Designing a nanobody against a Vibrio ester cyclase

The target is an ester cyclase from Vibrio: MSVEEVVRGFIEQVRSGKNPDLVSKYLAPVVVAHQIVSGVSEAIERTPENYREHVEEFLEAYGHFELSIEEFLVQGQKVYVRWRQDGHHEGVIYGYEPTGLELSTVGSAVYRVSENQIVDSTRESRFTKAVGSQP

The starting nanobody, numbered sequentially along its chain, is: QVQLQESGGGLVQPGGSLRLSCAASGSTFIFSAMGWYRQDPGKGRELVALIYKSGSANYAGSVKGRFTISRDNAKNTVYLEMSSLKPEDTAVYYCNARRYYGDNEREDFWGQGTQVTVSS

This is the structural model for those sequences.
Amino acid sequence: MSVEEVVRGFIEQVRSGKNPDLVSKYLAPVVVAHQIVSGVSEAIERTPENYREHVEEFLEAYGHFELSIEEFLVQGQKVYVRWRQDGHHEGVIYGYEPTGLELSTVGSAVYRVSENQIVDSTRESRFTKAVGSQP
Amino acid sequence: QVQLQESGGGLVQPGGSLRLSCAASGSTFIFSAMGWYRQDPGKGRELVALIYKSGSANYAGSVKGRFTISRDNAKNTVYLEMSSLKPEDTAVYYCNARRYYGDNEREDFWGQGTQVTVSS
């Protein structure tokens, strides 16, 4: 698989919630995930299993959602992706009971690929208010 | 409302052991991850260990092989077994629980902290 095919497959099959069980195809056994909290970077190790679990939590919160790739840029082993996620308020989010209304988020990430698998990521996401919905 | 209650801190000699516990109350859900941070006076908080719902764990390099994190999902409780304690492990240890709503969208809950002191 090319670097593009690895990251596109991961987004379309796993991050999308469509086939989370395929996570081990696209993620290395240990992935360094960089989190940015209040301007402070924190790196943690993720596994295919804990990432699959993460996607299942998204499905609980938003129901089945549509994930649209809005930007996809490849340079060497790195891929920048920006996406929009369109779902519904199906679970408790930040303490707010589900409303069933449309709820959109936007996100972006840089992935690094080695030996046909993602080994590193840096990610950012934000809520985007849809008409008539909020937490 | 979610509340985290730590216990098990104290004074111990170098080479000794302690077991920290943290129980969550006021939650109707199982947290995505639970863990422990520690803080020395005048420094920021440092992640010590984090455990996901599945049991997958992540450790700071300075504690690997000496500390073991575990959780009981039914009780919404996390534990930290600390062994071979060193003076540099002296810190306030804070329980953290978190729930994810996106790749960087998360809600954090914190305990009040428990003091661990390692000195002869």

All structures and changes in binding described here are computed predictions, not measurements.

The first mutant carries Y100W, D103E and E105L in the binder's CDR3 loop. In the starting design, Y100 rests against target H54, D103 forms salt bridges with target R15 and R123, and E105 hydrogen-bonds to target Y94. Predicted affinity is higher, and all three substitutions are kept. W100 now covers target E57 as well as H54. E103 keeps the bridge to target R15, though not to R123, while reaching W83 and E124 and hydrogen-bonding to S125. L105 lies along target S125, R126 and F127. A longer acid and a nonpolar neighbor probably fit this strand better, but their contributions cannot be separated from the tryptophan's.

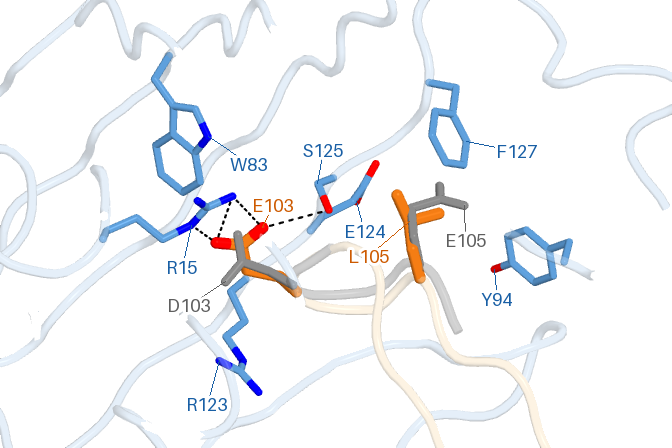
D103E and E105L are shown near target R15, W83, S125 and F127, with old side chains gray, new ones orange and target residues blue. Each close-up shows one of several predicted models, with close polar atoms joined by dashes; the text counts only contacts that most of the models share.

Next come Y52F and S56D in CDR2. Binder Y52 sits against target N50, while S56 has no consistent partner. This mutant has higher predicted affinity and becomes the best design so far. The binder shifts, with F52 meeting target I44, R46 and N50, and D56 hydrogen-bonding to target T47. Binder Y37 and L47 also engage target E42, and binder L50 reaches target I44. Removing the hydroxyl may let the ring settle closer, while aspartate offers an acceptor for threonine's hydroxyl.

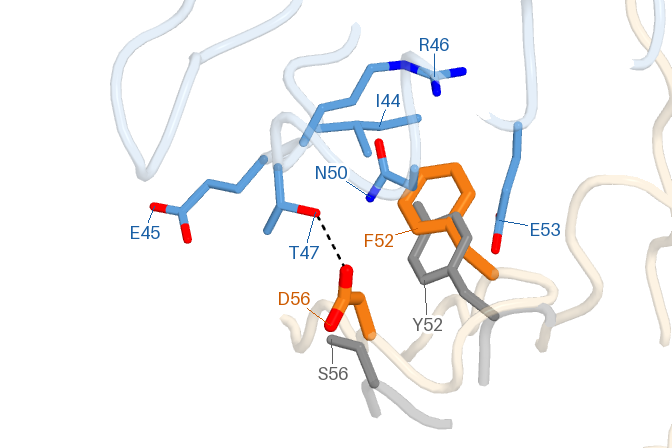
Y52F and S56D are shown with target I44, R46, T47 and N50.

F29L, F52I and Y101T alter all three CDRs. Binder F29 only grazes target V92, and F52 lies against target I44, R46 and N50. Y101 rests on target I93 and Y94, hydrogen-bonds to the backbone of Y94, and uses its own backbone to bond with target Y62. Predicted affinity is far lower. The binder cannot be placed reliably, so contacts offer no explanation, although losing three aromatic rings plausibly removes useful packing surface.

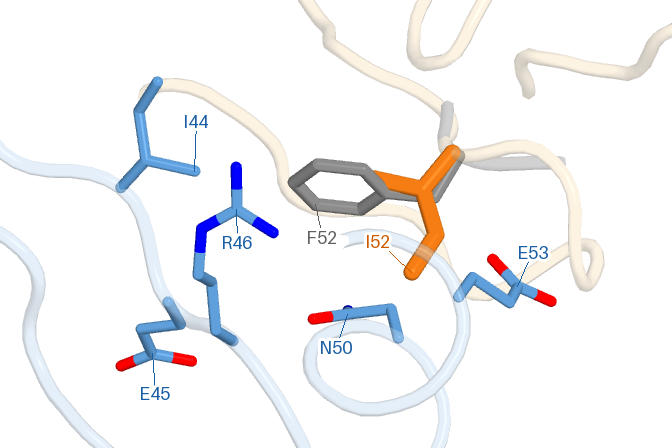
F52I is overlaid on the earlier pose beside target I44, R46 and N50.

Another mutant pairs N58Q in CDR2 with N104G in CDR3. Binder N58 touches target I44 and E45 and bonds to the E45 backbone, while N104 bonds to the backbone of target S108 and E124. The result is higher predicted affinity, so both substitutions carry forward. Q58 preserves the old contacts and also hydrogen-bonds to the backbone of target A43, probably thanks to its extra length. G104 merely brushes target I36 and V37, but its neighbors E103 and L105 gain packing against target E124 and S125, respectively. Glycine may give the loop room to settle, or the glutamine may simply outweigh the lost bonds.

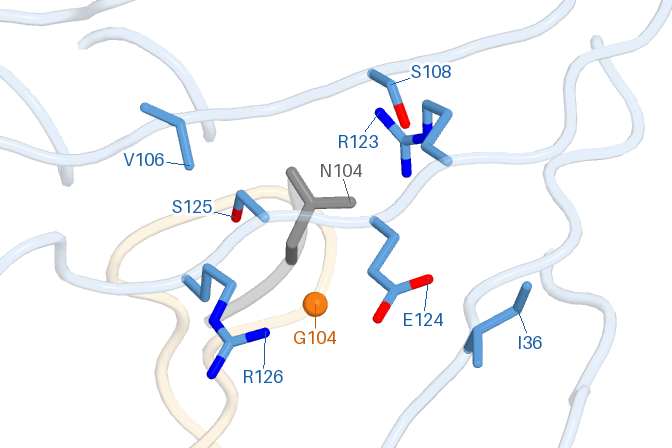
N104G is shown among target I36, S108, E124 and S125.

R99L is then combined with E103D and L105E, which restore two starting CDR3 residues. Binder R99 bonds to the backbone of target V92. E103 contacts target R15, W83 and R123 through S125, and L105 covers target S125 through F127. Predicted affinity is much lower than for the best design so far. L99 finds no lasting partner, D103 bridges target R15 and R123 but loses E124 and S125, and E105 leaves the strand for target Y94. A looser hold on that strand would agree with the first mutant, though losing the arginine may also matter.

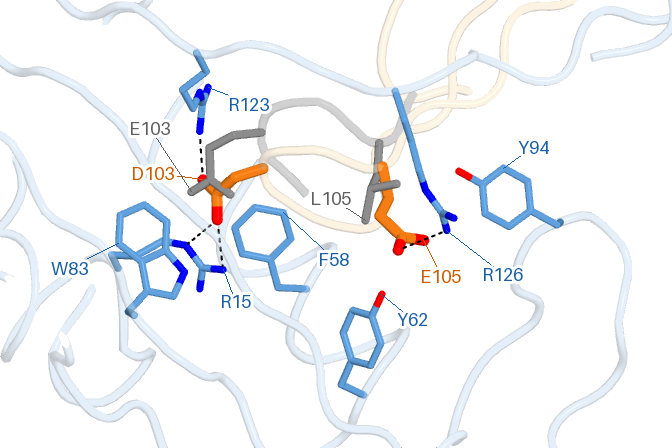
E103D and L105E are shown with target R15, W83, Y94 and R123.

The next substitutions are F52N in CDR2 and G102F and G104R in CDR3. Binder F52 now rests on target R46 and N50. G102 lightly touches target H54, F58 and S125, as G104 does target I36 and V37. Together they give far lower predicted affinity, and no dependable binding arrangement emerges. Bulky side chains in place of glycines may crowd the interface or prevent the loop from bending, on top of the loss of the F52 ring.

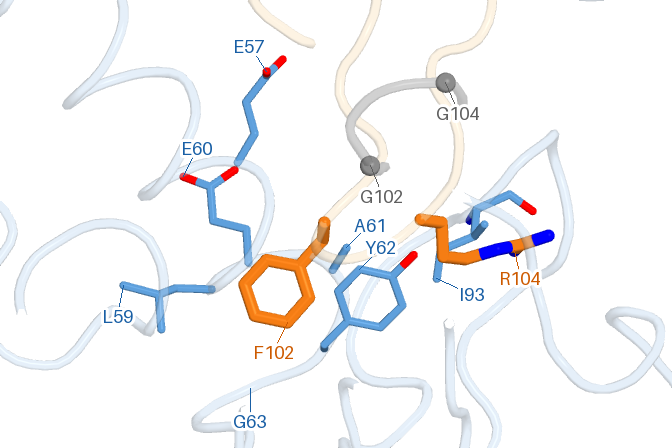
G102F and G104R are overlaid on the earlier pose near target E57, A61, Y62 and I93.

K53P in CDR2 comes with Y101D in CDR3. Binder K53 only skims target E53, whereas Y101 engages target Y62, I93 and Y94. Predicted affinity is far lower, and the binder's position is too uncertain for contacts to be read. Proline could distort CDR2, and aspartate puts a charge where a ring met largely nonpolar side chains.

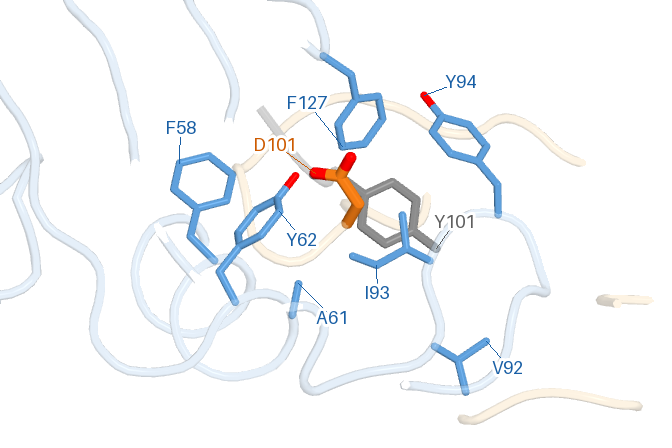
Y101D is overlaid on the earlier pose beside target Y62, I93 and Y94.

F52Y and D56G in CDR2 are tried with W100F in CDR3. Binder F52 contacts target R46 and N50, and D56 hydrogen-bonds to target T47 and N50. W100 lies against target Q35, I44 and H54 and hydrogen-bonds to Q35. The mutant's predicted affinity is much lower, with no trustworthy structure of the complex. Chemistry suggests several costs: glycine and phenylalanine cannot make side-chain hydrogen bonds, and the hydroxyl removed earlier returns at binder position 52.

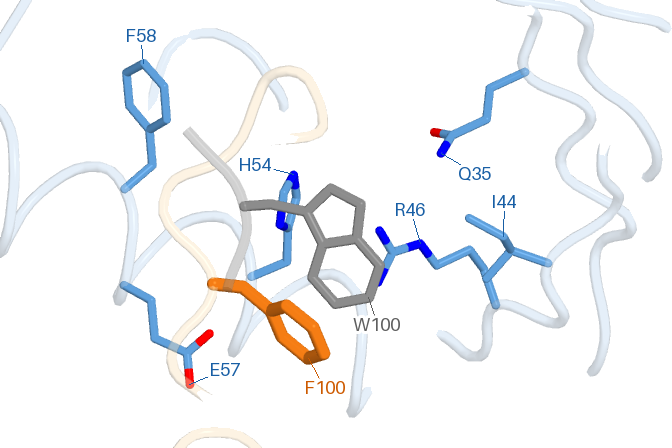
W100F is shown with target Q35, I44 and H54.

Y101F and E107M both change CDR3 residues that lean on target Y94, with Y101 also contacting target Y62 and I93. Predicted affinity comes out far lower. F101 still packs against target I93 and Y94 and adds V92, and M107 stays on target Y94. However, the bond from position 101 to the target's Y94 backbone disappears, and binder R99 trades target V92 for E60. The tyrosine hydroxyl may therefore matter, though removal of the E107 charge could contribute.

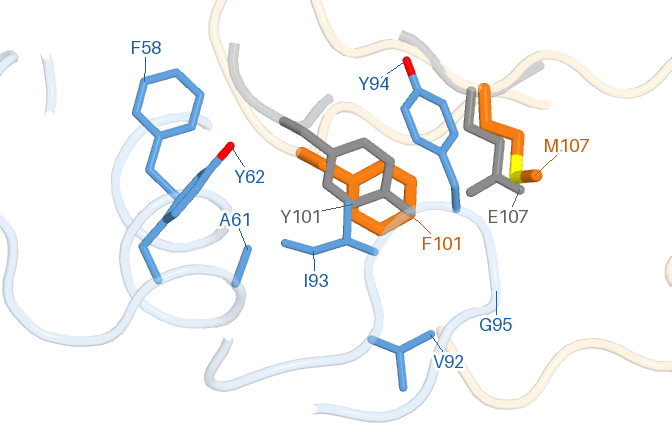
Y101F and E107M are shown near target Y62, V92, I93 and Y94.

The following mutant joins S54A in CDR2 to G104F in CDR3. Binder S54 bonds through its backbone to target E53, and G104 sits just within reach of target I36 and V37. Much lower predicted affinity results. A54 loses the bond, F104 presses on target S125, and binder F52 and D56 lose packing against target R46 and T47, respectively. The added ring may push the binder out of its seat, although the serine's loss could also loosen CDR2.

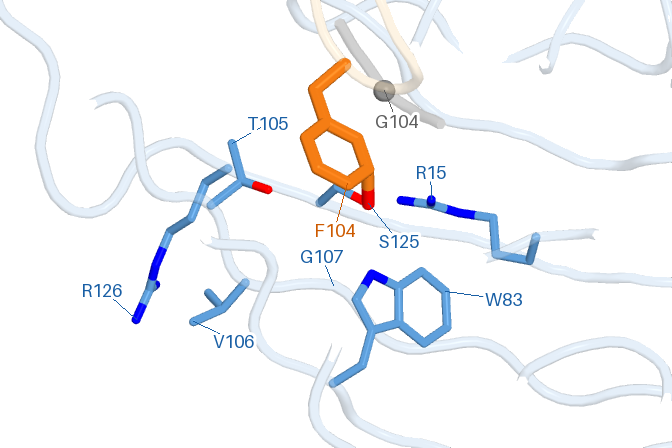
G104F is shown among target W83, T105, S125 and R126.

Y101V and E107V return to the CDR3 pair resting on target Y94, where Y101 also bonds to the backbone. Here predicted affinity is far lower. Both valines touch target Y94, and V101 retains the contacts with target Y62 and I93. As with phenylalanine, though, the bond to the target's Y94 backbone is gone and binder R99 lets go of target V92. Nonpolar contact alone seems insufficient on this target loop.

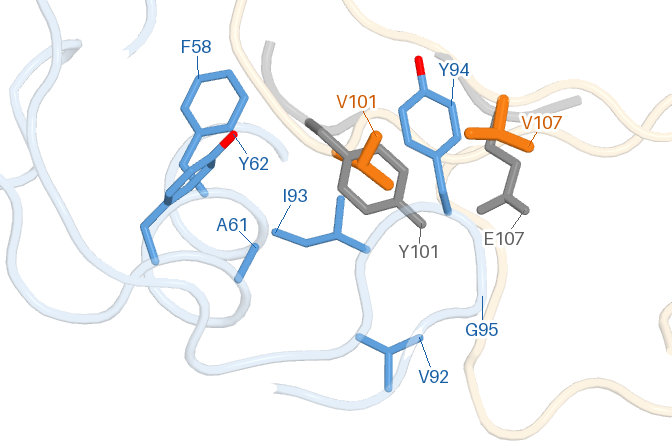
Y101V and E107V are shown with target Y62, I93 and Y94.

In CDR2, F52L replaces the ring lying on target R46 and N50, and S54D replaces the serine bonded to target E53. The pair yields much lower predicted affinity. L52 reaches only target N50, D54 sits close to the negatively charged target E53, and binder D56 loses target T47. Charge repulsion and reduced packing are both likely costs.

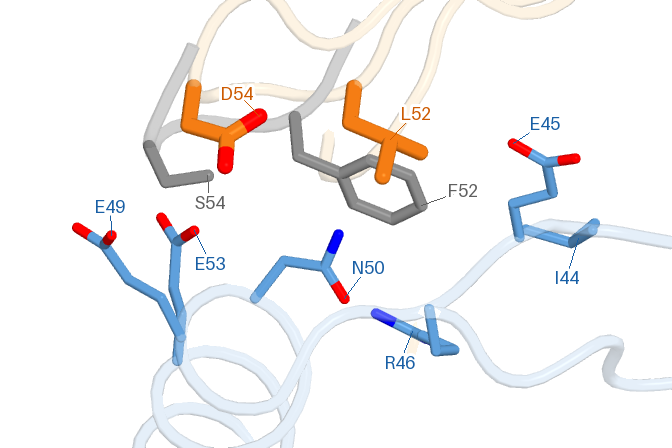
F52L and S54D are shown beside target R46, N50 and E53.

F52D and S54R alter the same binder residues, whose partners are target R46, N50 and E53. Predicted affinity is again far lower. R54 lies against target E49 and E53 without forming a salt bridge, while D52 now brings negative charge near E53. Binder D56 again loses target T47. Repulsion and the missing ring probably outweigh anything the arginine offers.

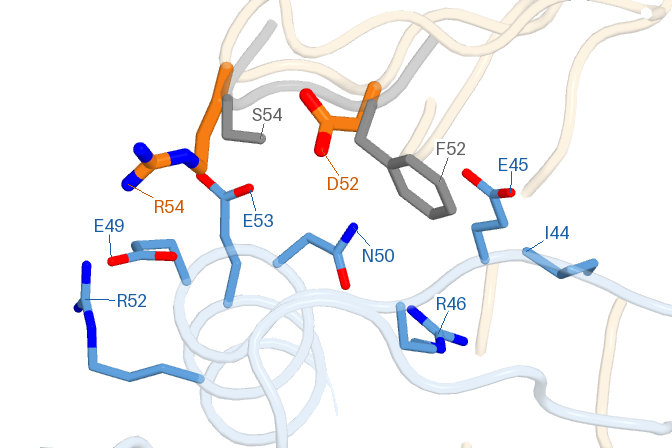
F52D and S54R are shown with target R46, E49, N50 and E53.

Back in CDR3, E103M accompanies G104Y. Binder E103 holds the salt bridge to target R15 and a backbone bond to target S125, while G104 grazes target I36 and V37. This mutant has far lower predicted affinity. M103 touches target R15, Y51, H54 and V55 but cannot pair charges, and Y104 hydrogen-bonds to target W83 and Q85. Meanwhile, binder R99 and Y101 lose their bonds to target V92 and Y62. The new contacts apparently come at the expense of the loop's established fit.

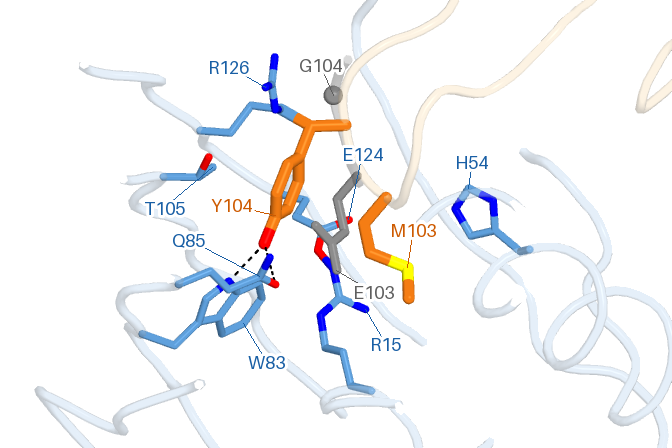
E103M and G104Y are shown near target R15, H54, W83 and Q85.

Q58Y in CDR2 and E103W in CDR3 introduce aromatic rings. Binder Q58 bonds to the backbone of target A43 and E45, and E103 sits among target R15, W83 and R123 through S125. Predicted affinity is much lower. Y58 keeps the packing on target I44 and E45 but not the bonds. W103 occupies a different patch, including target Y62, F65 and Q85, and binder S54, R99 and Y101 all lose hydrogen bonds. Added bulk seems a poor exchange for well-placed polar groups.

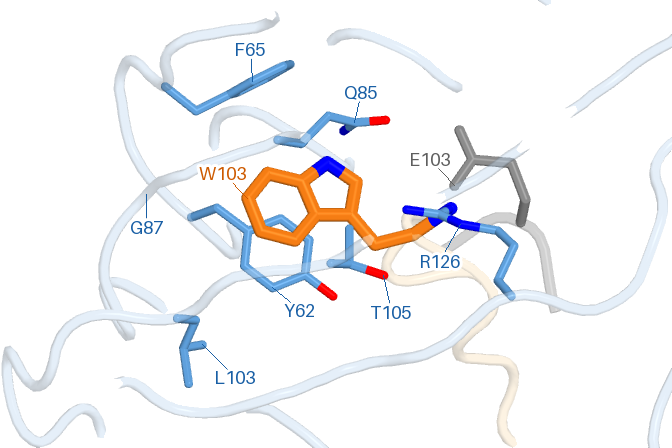
E103W is shown near target Y62, F65 and Q85, with the old binder overlaid on the new pose.

K53T in CDR2 is combined with Y101I and E103N in CDR3. Binder K53 scarcely meets target E53, Y101 engages target Y62, I93 and Y94, and E103 pairs with target R15. The outcome is far lower predicted affinity, with no reliable placement to inspect. Losing both the tyrosine and the charge at position 103 is a plausible cause.

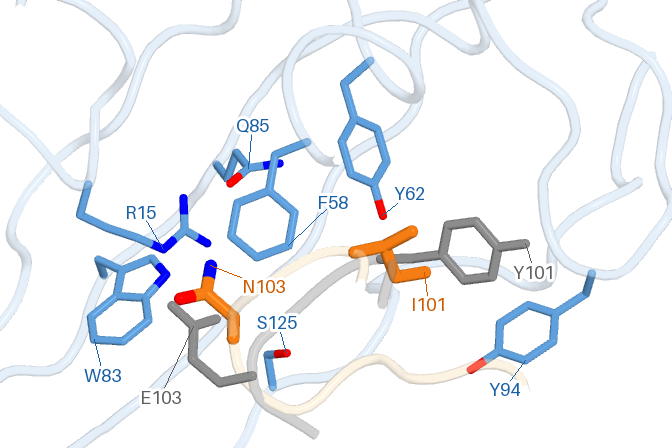
Y101I and E103N are overlaid on the earlier pose near target R15, Y62, Y94 and S125.

The best design overall is the fourth mutant, carrying Y52F, S56D, N58Q, Y100W, D103E, N104G and E105L. Its interface is confidently modelled, and its predicted affinity is far higher than the starting design's. Its sequence is: QVQLQESGGGLVQPGGSLRLSCAASGSTFIFSAMGWYRQDPGKGRELVALIFKSGDAQYAGSVKGRFTISRDNAKNTVYLEMSSLKPEDTAVYYCNARRWYGEGLREDFWGQGTQVTVSS

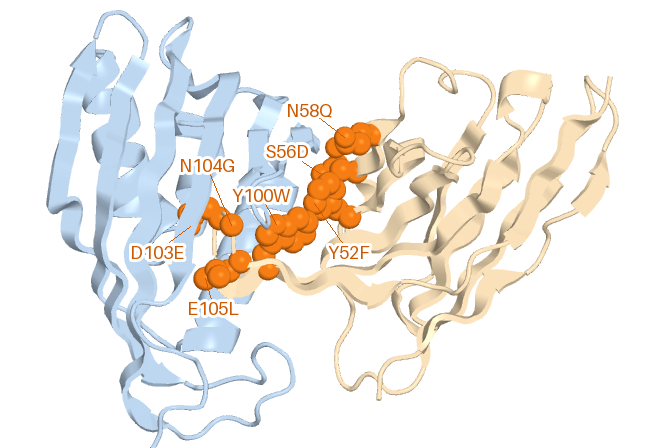
The whole final complex is shown with the target pale blue, the binder pale orange and side chains that differ from the start as orange spheres.

The predictions favor a binder that holds this target mainly through CDR3 and CDR2, although substitutions always came in groups, so each preference is an inference. In CDR3, they favor tryptophan at 100 against target Q35, I44 and H54, and tyrosine at 101 for both packing and hydrogen bonding at target Y94. Position 103 suits a long acid that reaches target R15, 104 suits glycine, and 105 suits a nonpolar side chain along target S125 through F127. Binder R99 and E107 are best retained. In CDR2, the preferences are phenylalanine at 52 against target R46 and N50, serine at 54, aspartate at 56 for target T47, and glutamine at 58 for the backbone of target A43 and E45.

The predictions argue against acids at binder positions 52 and 54 near target E53, bulk at 102 or 104, an uncharged residue at 103, and replacing the tyrosine at 101. They favor added packing when it leaves the R15 salt bridge and the hydrogen bonds to the target's V92 to Y94 loop in place.